Nanobody substitutions against a Morganellaceae cytoplasmic protein

The target is a cytoplasmic protein from Morganellaceae, possibly a single domain of it: MDTCPRCRFTEGSITLPAGYQEQTVNIIIAPDAPALNISRDQLVEGEDLARYLTRQKDLLKKGLRDWQLLAEQPATLGDNLLPGMILHSRYRPKKGQQVCQYQAVFLLDEKKALIFTLSSPQAFSDVQRQWLDDCLKSFQF

The starting binder is a nanobody, numbered sequentially along its chain, as is the target: DVQLQASGGGSVQAGGSLRLSCVASQNLSNFSYMGWYRQVPGSQRERVALIEPRGSKYAGSVEGRFTISRDNAKNSIYLQMNNLKPEDSAVYYCRATGLYTYWGQGTQVTVSS

Predicted structure:
Amino acid sequence: MDTCPRCRFTEGSITLPAGYQEQTVNIIIAPDAPALNISRDQLVEGEDLARYLTRQKDLLKKGLRDWQLLAEQPATLGDNLLPGMILHSRYRPKKGQQVCQYQAVFLLDEKKALIFTLSSPQAFSDVQRQWLDDCLKSFQF
Amino acid sequence: DVQLQASGGGSVQAGGSLRLSCVASQNLSNFSYMGWYRQVPGSQRERVALIEPRGSKYAGSVEGRFTISRDNAKNSIYLQMNNLKPEDSAVYYCRATGLYTYWGQGTQVTVSS
């Protein structure tokens, strides 16, 4: 019992119970602005970014009402630190409502993806897209 | 399309050293991680070493003897192989993973007793 794994967070840690996995999400918010989420995901063995994205698109299409991919473009994290992709998508959780998203996805290693998700109930402006690009460029390890 | 060119193989007696090189046709910044694999005829390729954004990883059988490194200016990764053993004899392949996974052609390493 001396070496139980810990779940660490900003204020400290707790014992990670047997059989549980920790998942961290950072949420960045401001009044009247799109929220930015930073999340992590586990890769399937041998997955490159293209295969991961195909798998994720299939899951989103099955799990979200009226999910639609609007665009898919290359992306860079930090100052040319990691290559990735940005997905621009939309879905409709209820009649008369929409959620627009940018999801920027990067492979950290053979096991993990890092995902930056910008969400808005309205279509994104060019300023909001540029803000996301600036956030990604600011990344440091 | 991405090309990886592996070189530096050869024959050496046990205890010797070799340095493998892999030159990419694009900036290494286009890849998330890169590595070296090896294959003996009739077996699957096995991972030897990876270089990832946060560090390097090694197969247990080569740890302490092999070192992976990269040179961004030359678009190259290297595998320094020291204290070579006959069981290190294999065709060595480099691999790079980003949007897609790419493999180089192999370079033969033969270690004699």

Nothing here is measured experimentally; all structures and binding effects are computational predictions.

Mutant 1. Q: If the L50F variant were built, would it be expected to bind better than the starting design?
A: Probably not; it would fall short. The binder's L50, in CDR2, only grazes target E110, and phenylalanine makes no stable contact. A rigid ring may fit less well here than leucine, which stays.

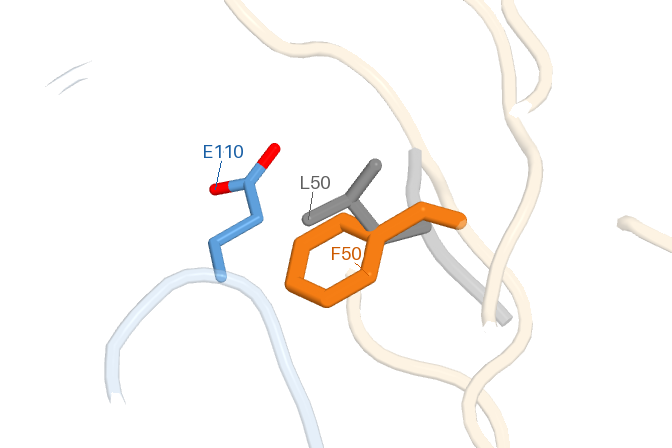
L50F beside target E110, with the old side chain gray, the new one orange and target residues blue. In every panel, a dashed line is a polar contact in that particular model; the description keeps to bonds found in a majority of the models.

Mutant 2. Q: Do S32T and L99P together compromise predicted recognition of the target?
A: Yes, severely, and neither is kept. In CDR1, S32 rests against target L107. In CDR3, L99 lies against target L49, A50 and M85 and forms a backbone hydrogen bond with A50. The mutant cannot be placed reliably on the target. Proline lacks an amide hydrogen and could disrupt that backbone pairing, but the two substitutions are not tested separately.

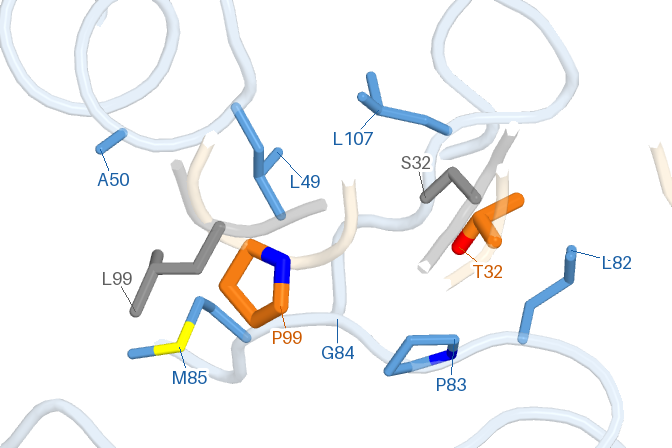
S32T and L99P with target L49, A50, M85 and L107.

Mutant 3. Q: Can G98A be regarded as beneficial for modelled engagement of the target?
A: No, it is highly detrimental and is dropped. CDR3's G98 hydrogen-bonds to target L49, backbone to backbone. With alanine, that bond disappears and the binder shifts: A98 and S32 meet target P83, while S32 and Y33 bond to the backbone of target L81 and L107, respectively. Binder E52 and P53 lose their packing on target D109 and L82. In this design, the methyl group seems to favor a different, poorer pose.

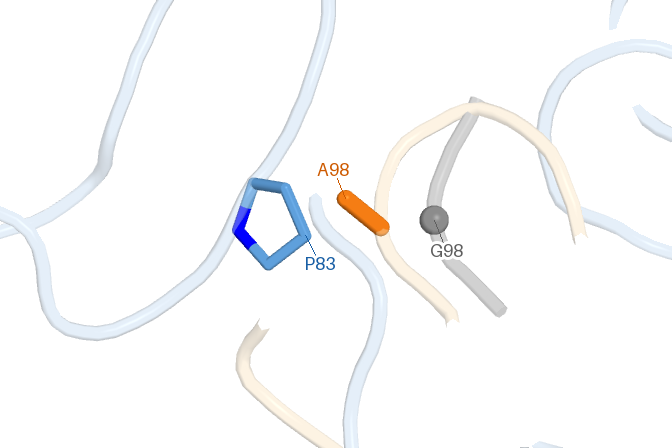
G98A with target P83.

Mutant 4. Q: Could R95T with T97S cost the binder some of its predicted grip?
A: Yes, the grip loosens greatly, so both are discarded. In CDR3, R95 just brushes target G46, and T97 sits against target D48. No dependable pose emerges for the mutant. The smaller side chains may support the loop less well, though neither can be singled out.

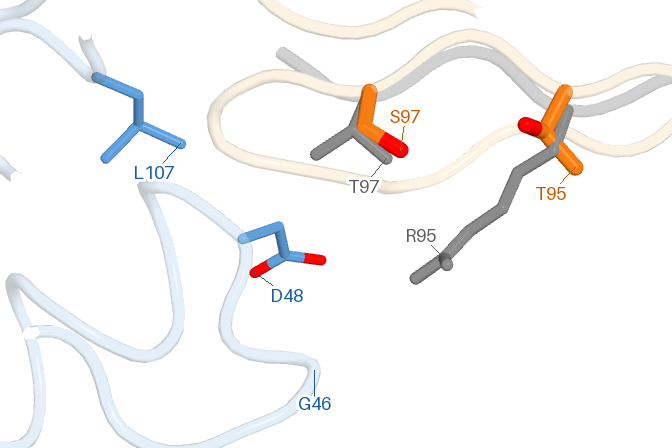
R95T and T97S, laid onto the earlier design's pose, with target G46, D48 and L107.

Mutant 5. Q: Is predicted binding better after E52T, or not?
A: It is much worse, and the starting design remains the current lead. CDR2's E52 presses against target D109, putting its negative charge near both D109 and E110. Threonine should relieve that repulsion, yet the mutant has no reliable pose. The contacts do not explain this.

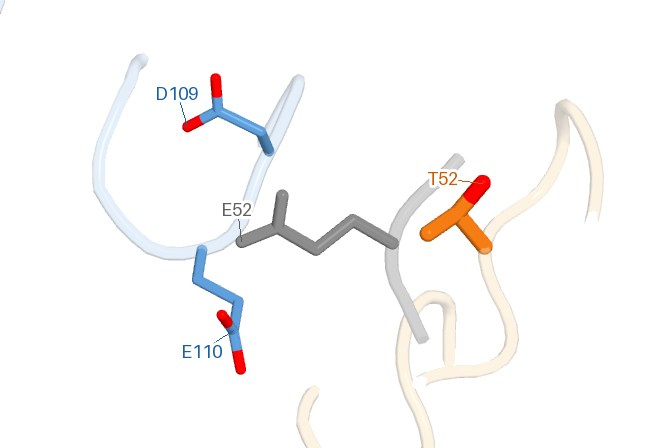
E52T with target D109 and E110.

Mutant 6. Q: Would the variant with S29N and P53V be expected to bind more weakly than the current lead, or more strongly?
A: More strongly, most likely, and it becomes the current lead. In CDR1, S29 only skims target N80 and P83, whereas asparagine settles against N80. In CDR2, P53 touches the target's hydrophobic L82, L108 and F141; valine keeps L82 and F141. Closer CDR1 packing or a less constrained CDR2 backbone could help, but the credit belongs to the pair.

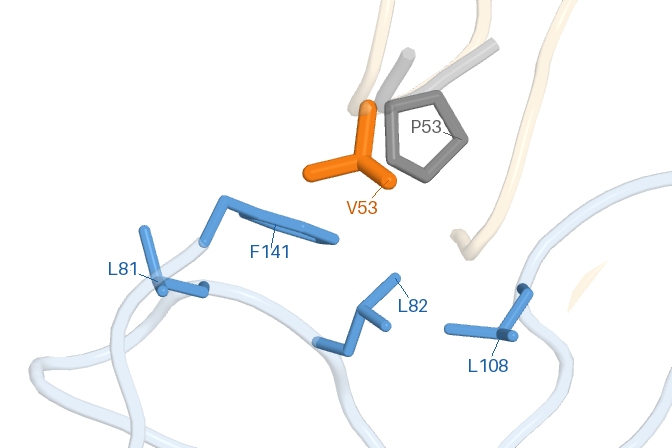
P53V with target L81, L82, L108 and F141.

Mutant 7. Q: If E52T were built into this new lead, would the result be expected to beat it?
A: Most likely, yes, and the substitution is carried forward. Threonine still packs against target D109, without glutamate's repulsion. Binder K57 now forms salt bridges with target D109 and E110, plausibly because the competing negative charge is gone. The contrast with mutant 5 suggests that this benefit depends on S29N, P53V or both.

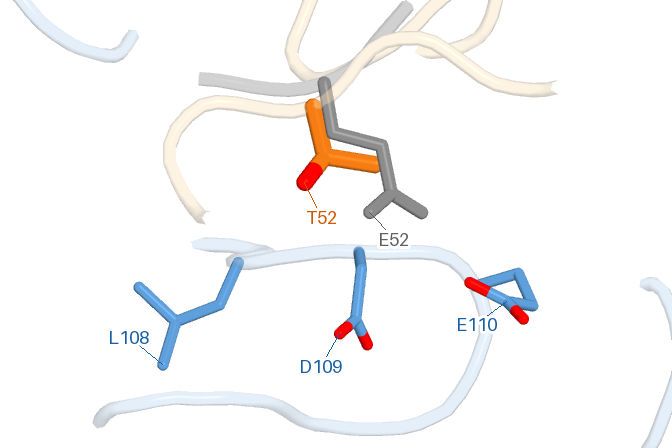
E52T with target L108, D109 and E110.

Mutant 8. Q: Do R95N and Y100K compromise modelled recognition of the target?
A: Yes, recognition suffers, and the current lead stands. Asparagine loses R95's faint contact with target G46. In CDR3, Y100 lies against target A50, while lysine only grazes A50 and D48, with no salt bridge to that acid. Losing the ring may matter, but R95N could also contribute.

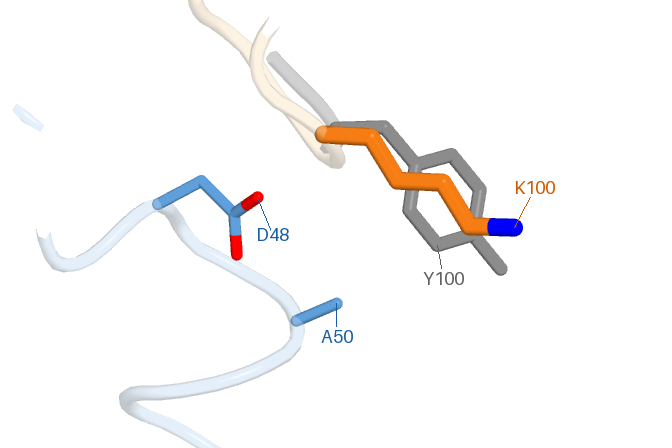
Y100K with target D48 and A50.

Mutant 9. Q: Can Y100S be considered beneficial for predicted engagement?
A: No, it is detrimental, so tyrosine stays. Serine gives up the packing against target A50 and scarcely reaches target D48. This lone substitution supports the inference that the broad ring covers A50 in a way that serine and lysine cannot.

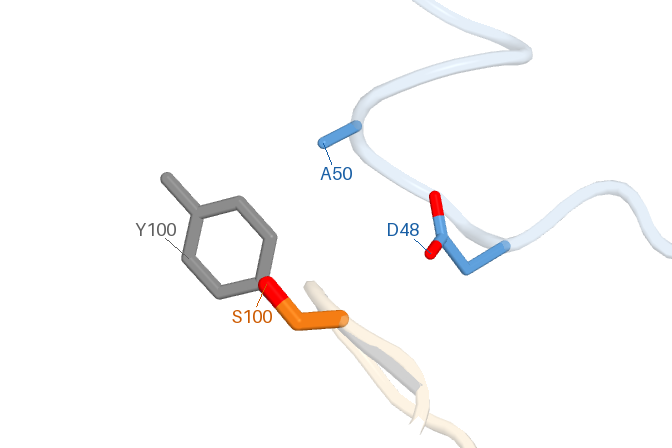
Y100S with target D48 and A50.

Mutant 10. Q: Could N29L loosen the binder's computed grip?
A: No, the grip stays about the same, and N29 is retained. Leucine trades asparagine's packing against target N80 for glancing contact with N80 and P83. That packing therefore seems to matter little, hinting that P53V may be the more useful half of mutant 6.

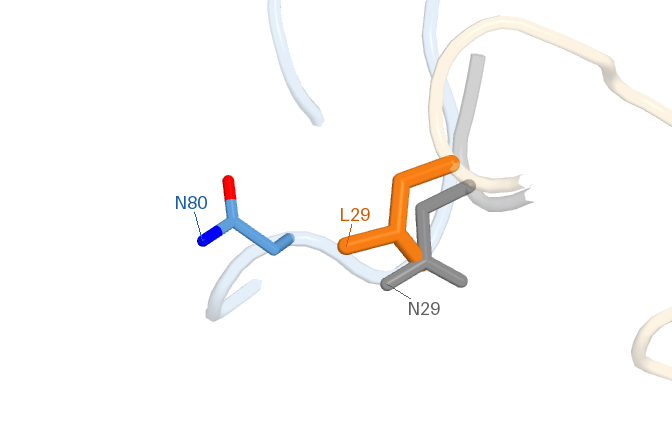
N29L with target N80.

Mutant 11. Q: Does modelled binding improve after T52K, or not?
A: It gets worse, and threonine is kept. Lysine preserves the packing against target D109 and adds a salt bridge to it, so the contacts alone do not account for the loss. Binder K57 already pairs with this acid, and another long, positive side chain may crowd the site.

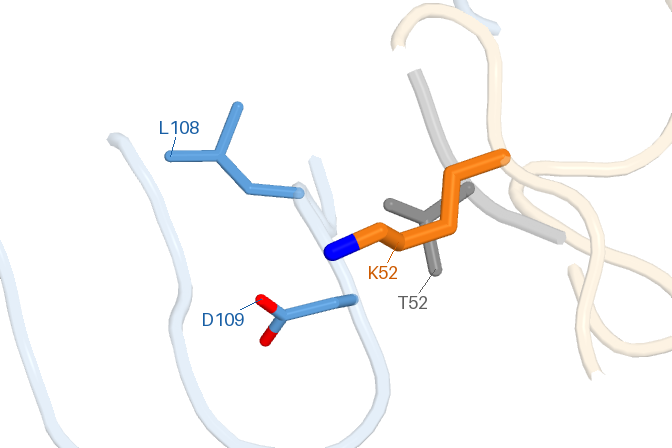
T52K with target L108 and D109.

Mutant 12. Q: Would G98A, made in the current lead, be predicted to weaken binding or strengthen it?
A: Probably neither; the two are roughly equal, and glycine stays. Unlike in mutant 3, alanine preserves the backbone hydrogen bond with target L49. The intervening substitutions may hold the pose firmly enough to tolerate a methyl group.

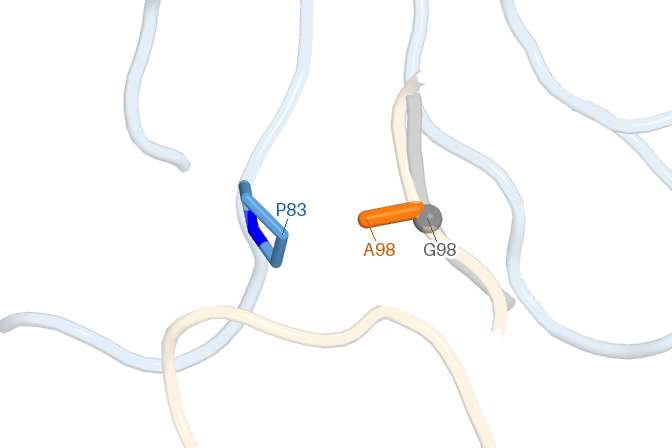
G98A with target P83.

Mutant 13. Q: If the R54L variant were built, would it be expected to outdo the current lead?
A: Most likely, yes; it takes over as the current lead. CDR2's R54 lies against target L108 and forms a salt bridge with D109, but also sits near the target's positive K112. Leucine packs against L108 and D109 without any charge. Hydrophobic contact and relief from repulsion apparently outweigh the lost salt bridge.

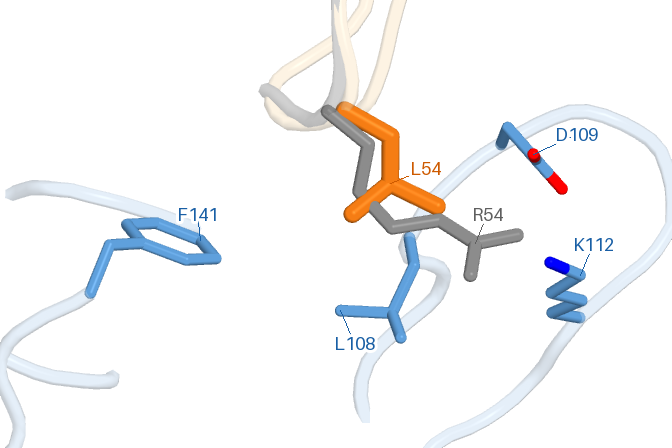
R54L with target L108, D109, K112 and F141.

Mutant 14. Q: Do T52N and Y100T compromise computed recognition of the target?
A: Yes, badly, and neither is adopted. N52 exchanges packing against target D109 for a hydrogen bond to the backbone of target L108. Binder V53 and L54, both touching L108 in the current lead, lose that contact, with L54 meeting target F141 instead. Binder K57 loses its salt bridge to target E110, and T100 only skims target D48 and A50. Both the CDR2 rearrangement and the missing ring may contribute.

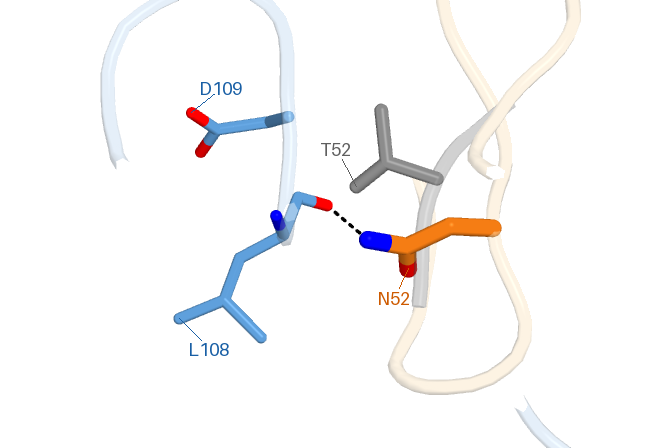
T52N with target L108 and D109.

Mutant 15. Q: Can Y33R with K57R be regarded as beneficial for predicted engagement?
A: No, the pair is highly detrimental and is set aside. CDR1's Y33 rests on target D109 and E110; arginine keeps the E110 contact and hydrogen-bonds to the backbone of target E47 and D109. R57 preserves the lysine's salt bridges and adds packing against E110. Binder L99, however, loses touch with target M85. The added polar contacts may come at the expense of overall fit, though neither arginine is tested alone.

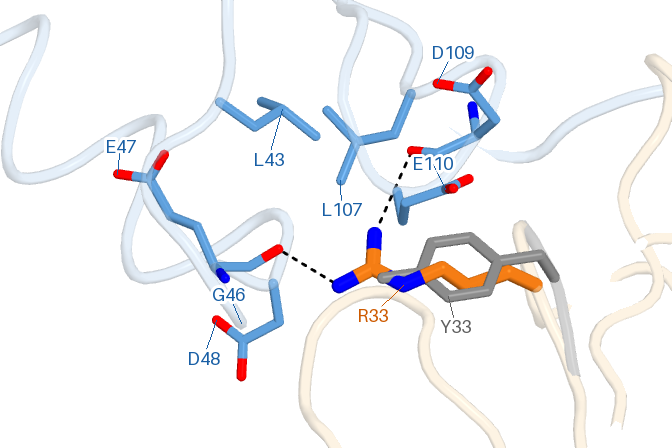
Y33R with target E47, D48, D109 and E110.

Mutant 16. Q: Could Y33W cost the binder some of its modelled grip?
A: No, the grip is essentially as before, and tyrosine remains. Tryptophan also lies against target D109 and E110, adding a hydrogen bond to the D109 backbone with no evident benefit. Either aromatic ring seems to cover this spot adequately.

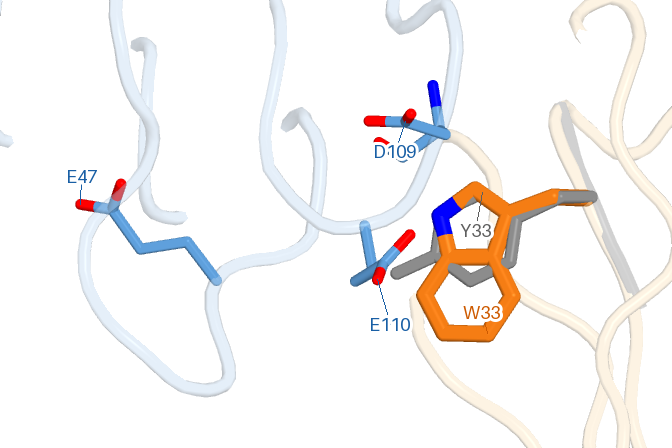
Y33W with target E47, D109 and E110.

Mutant 17. Q: Is predicted binding better after K57Y, or not?
A: It is worse, so lysine is retained. Uncharged tyrosine forfeits the salt bridges to target D109 and E110 and makes only slight contact with D109. Binder L99 again loses target M85. A positive charge here probably helps anchor the binder.

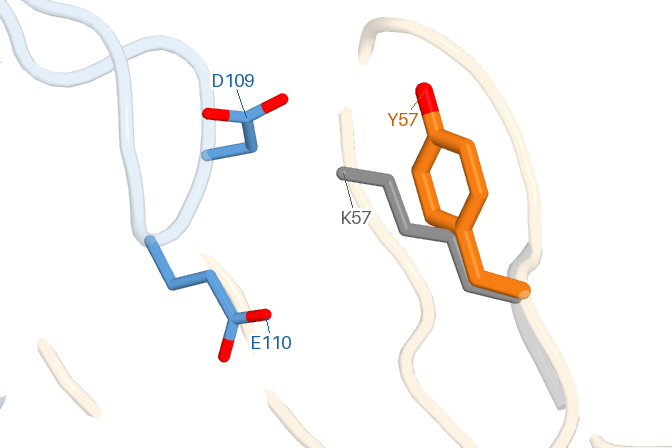
K57Y with target D109 and E110.

The best design overall is mutant 13, which carries S29N, E52T, P53V and R54L and is predicted to bind far better than the start, in a confidently modelled pose: DVQLQASGGGSVQAGGSLRLSCVASQNLNNFSYMGWYRQVPGSQRERVALITVLGSKYAGSVEGRFTISRDNAKNSIYLQMNNLKPEDSAVYYCRATGLYTYWGQGTQVTVSS

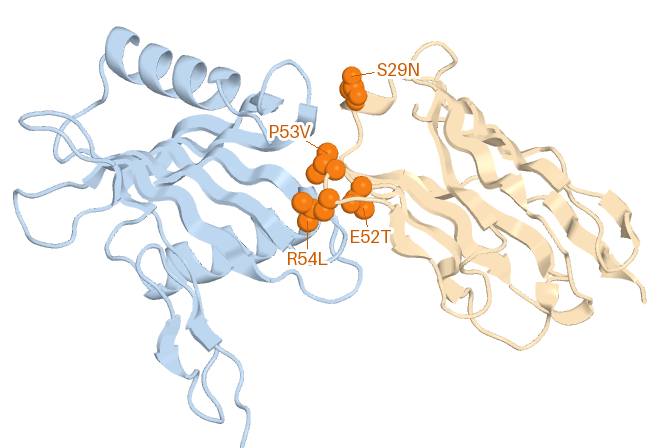
The whole final complex, with the target pale blue, the binder pale orange and side chains that differ from the start as orange spheres.

The predictions favor a binder that meets the target's acidic D109 and E110 with well-placed positive charges, from K57 and framework R47, plus an aromatic ring at 33 and leucine at 50. At binder position 52 they favor small, neutral threonine, provided S29N and P53V are already present. The target's hydrophobic L82, L108 and F141 suit valine at binder position 53, with leucine at 54 sharing L108. Binder S32 rests on target L107, while position 29 appears tolerant.

In CDR3, the predictions favor keeping G98 and L99 paired with the backbone of target L49 and A50. L99's side chain reaches target M85, Y100's ring covers A50, and T97 and T101 meet target D48. They disfavor replacing that ring with a small polar residue, putting positive charge near target K112, removing it from position 57, or combining substitutions that disturb CDR3. An added salt bridge or hydrogen bond does not guarantee better predicted binding, and the same substitution can fare differently once other positions change.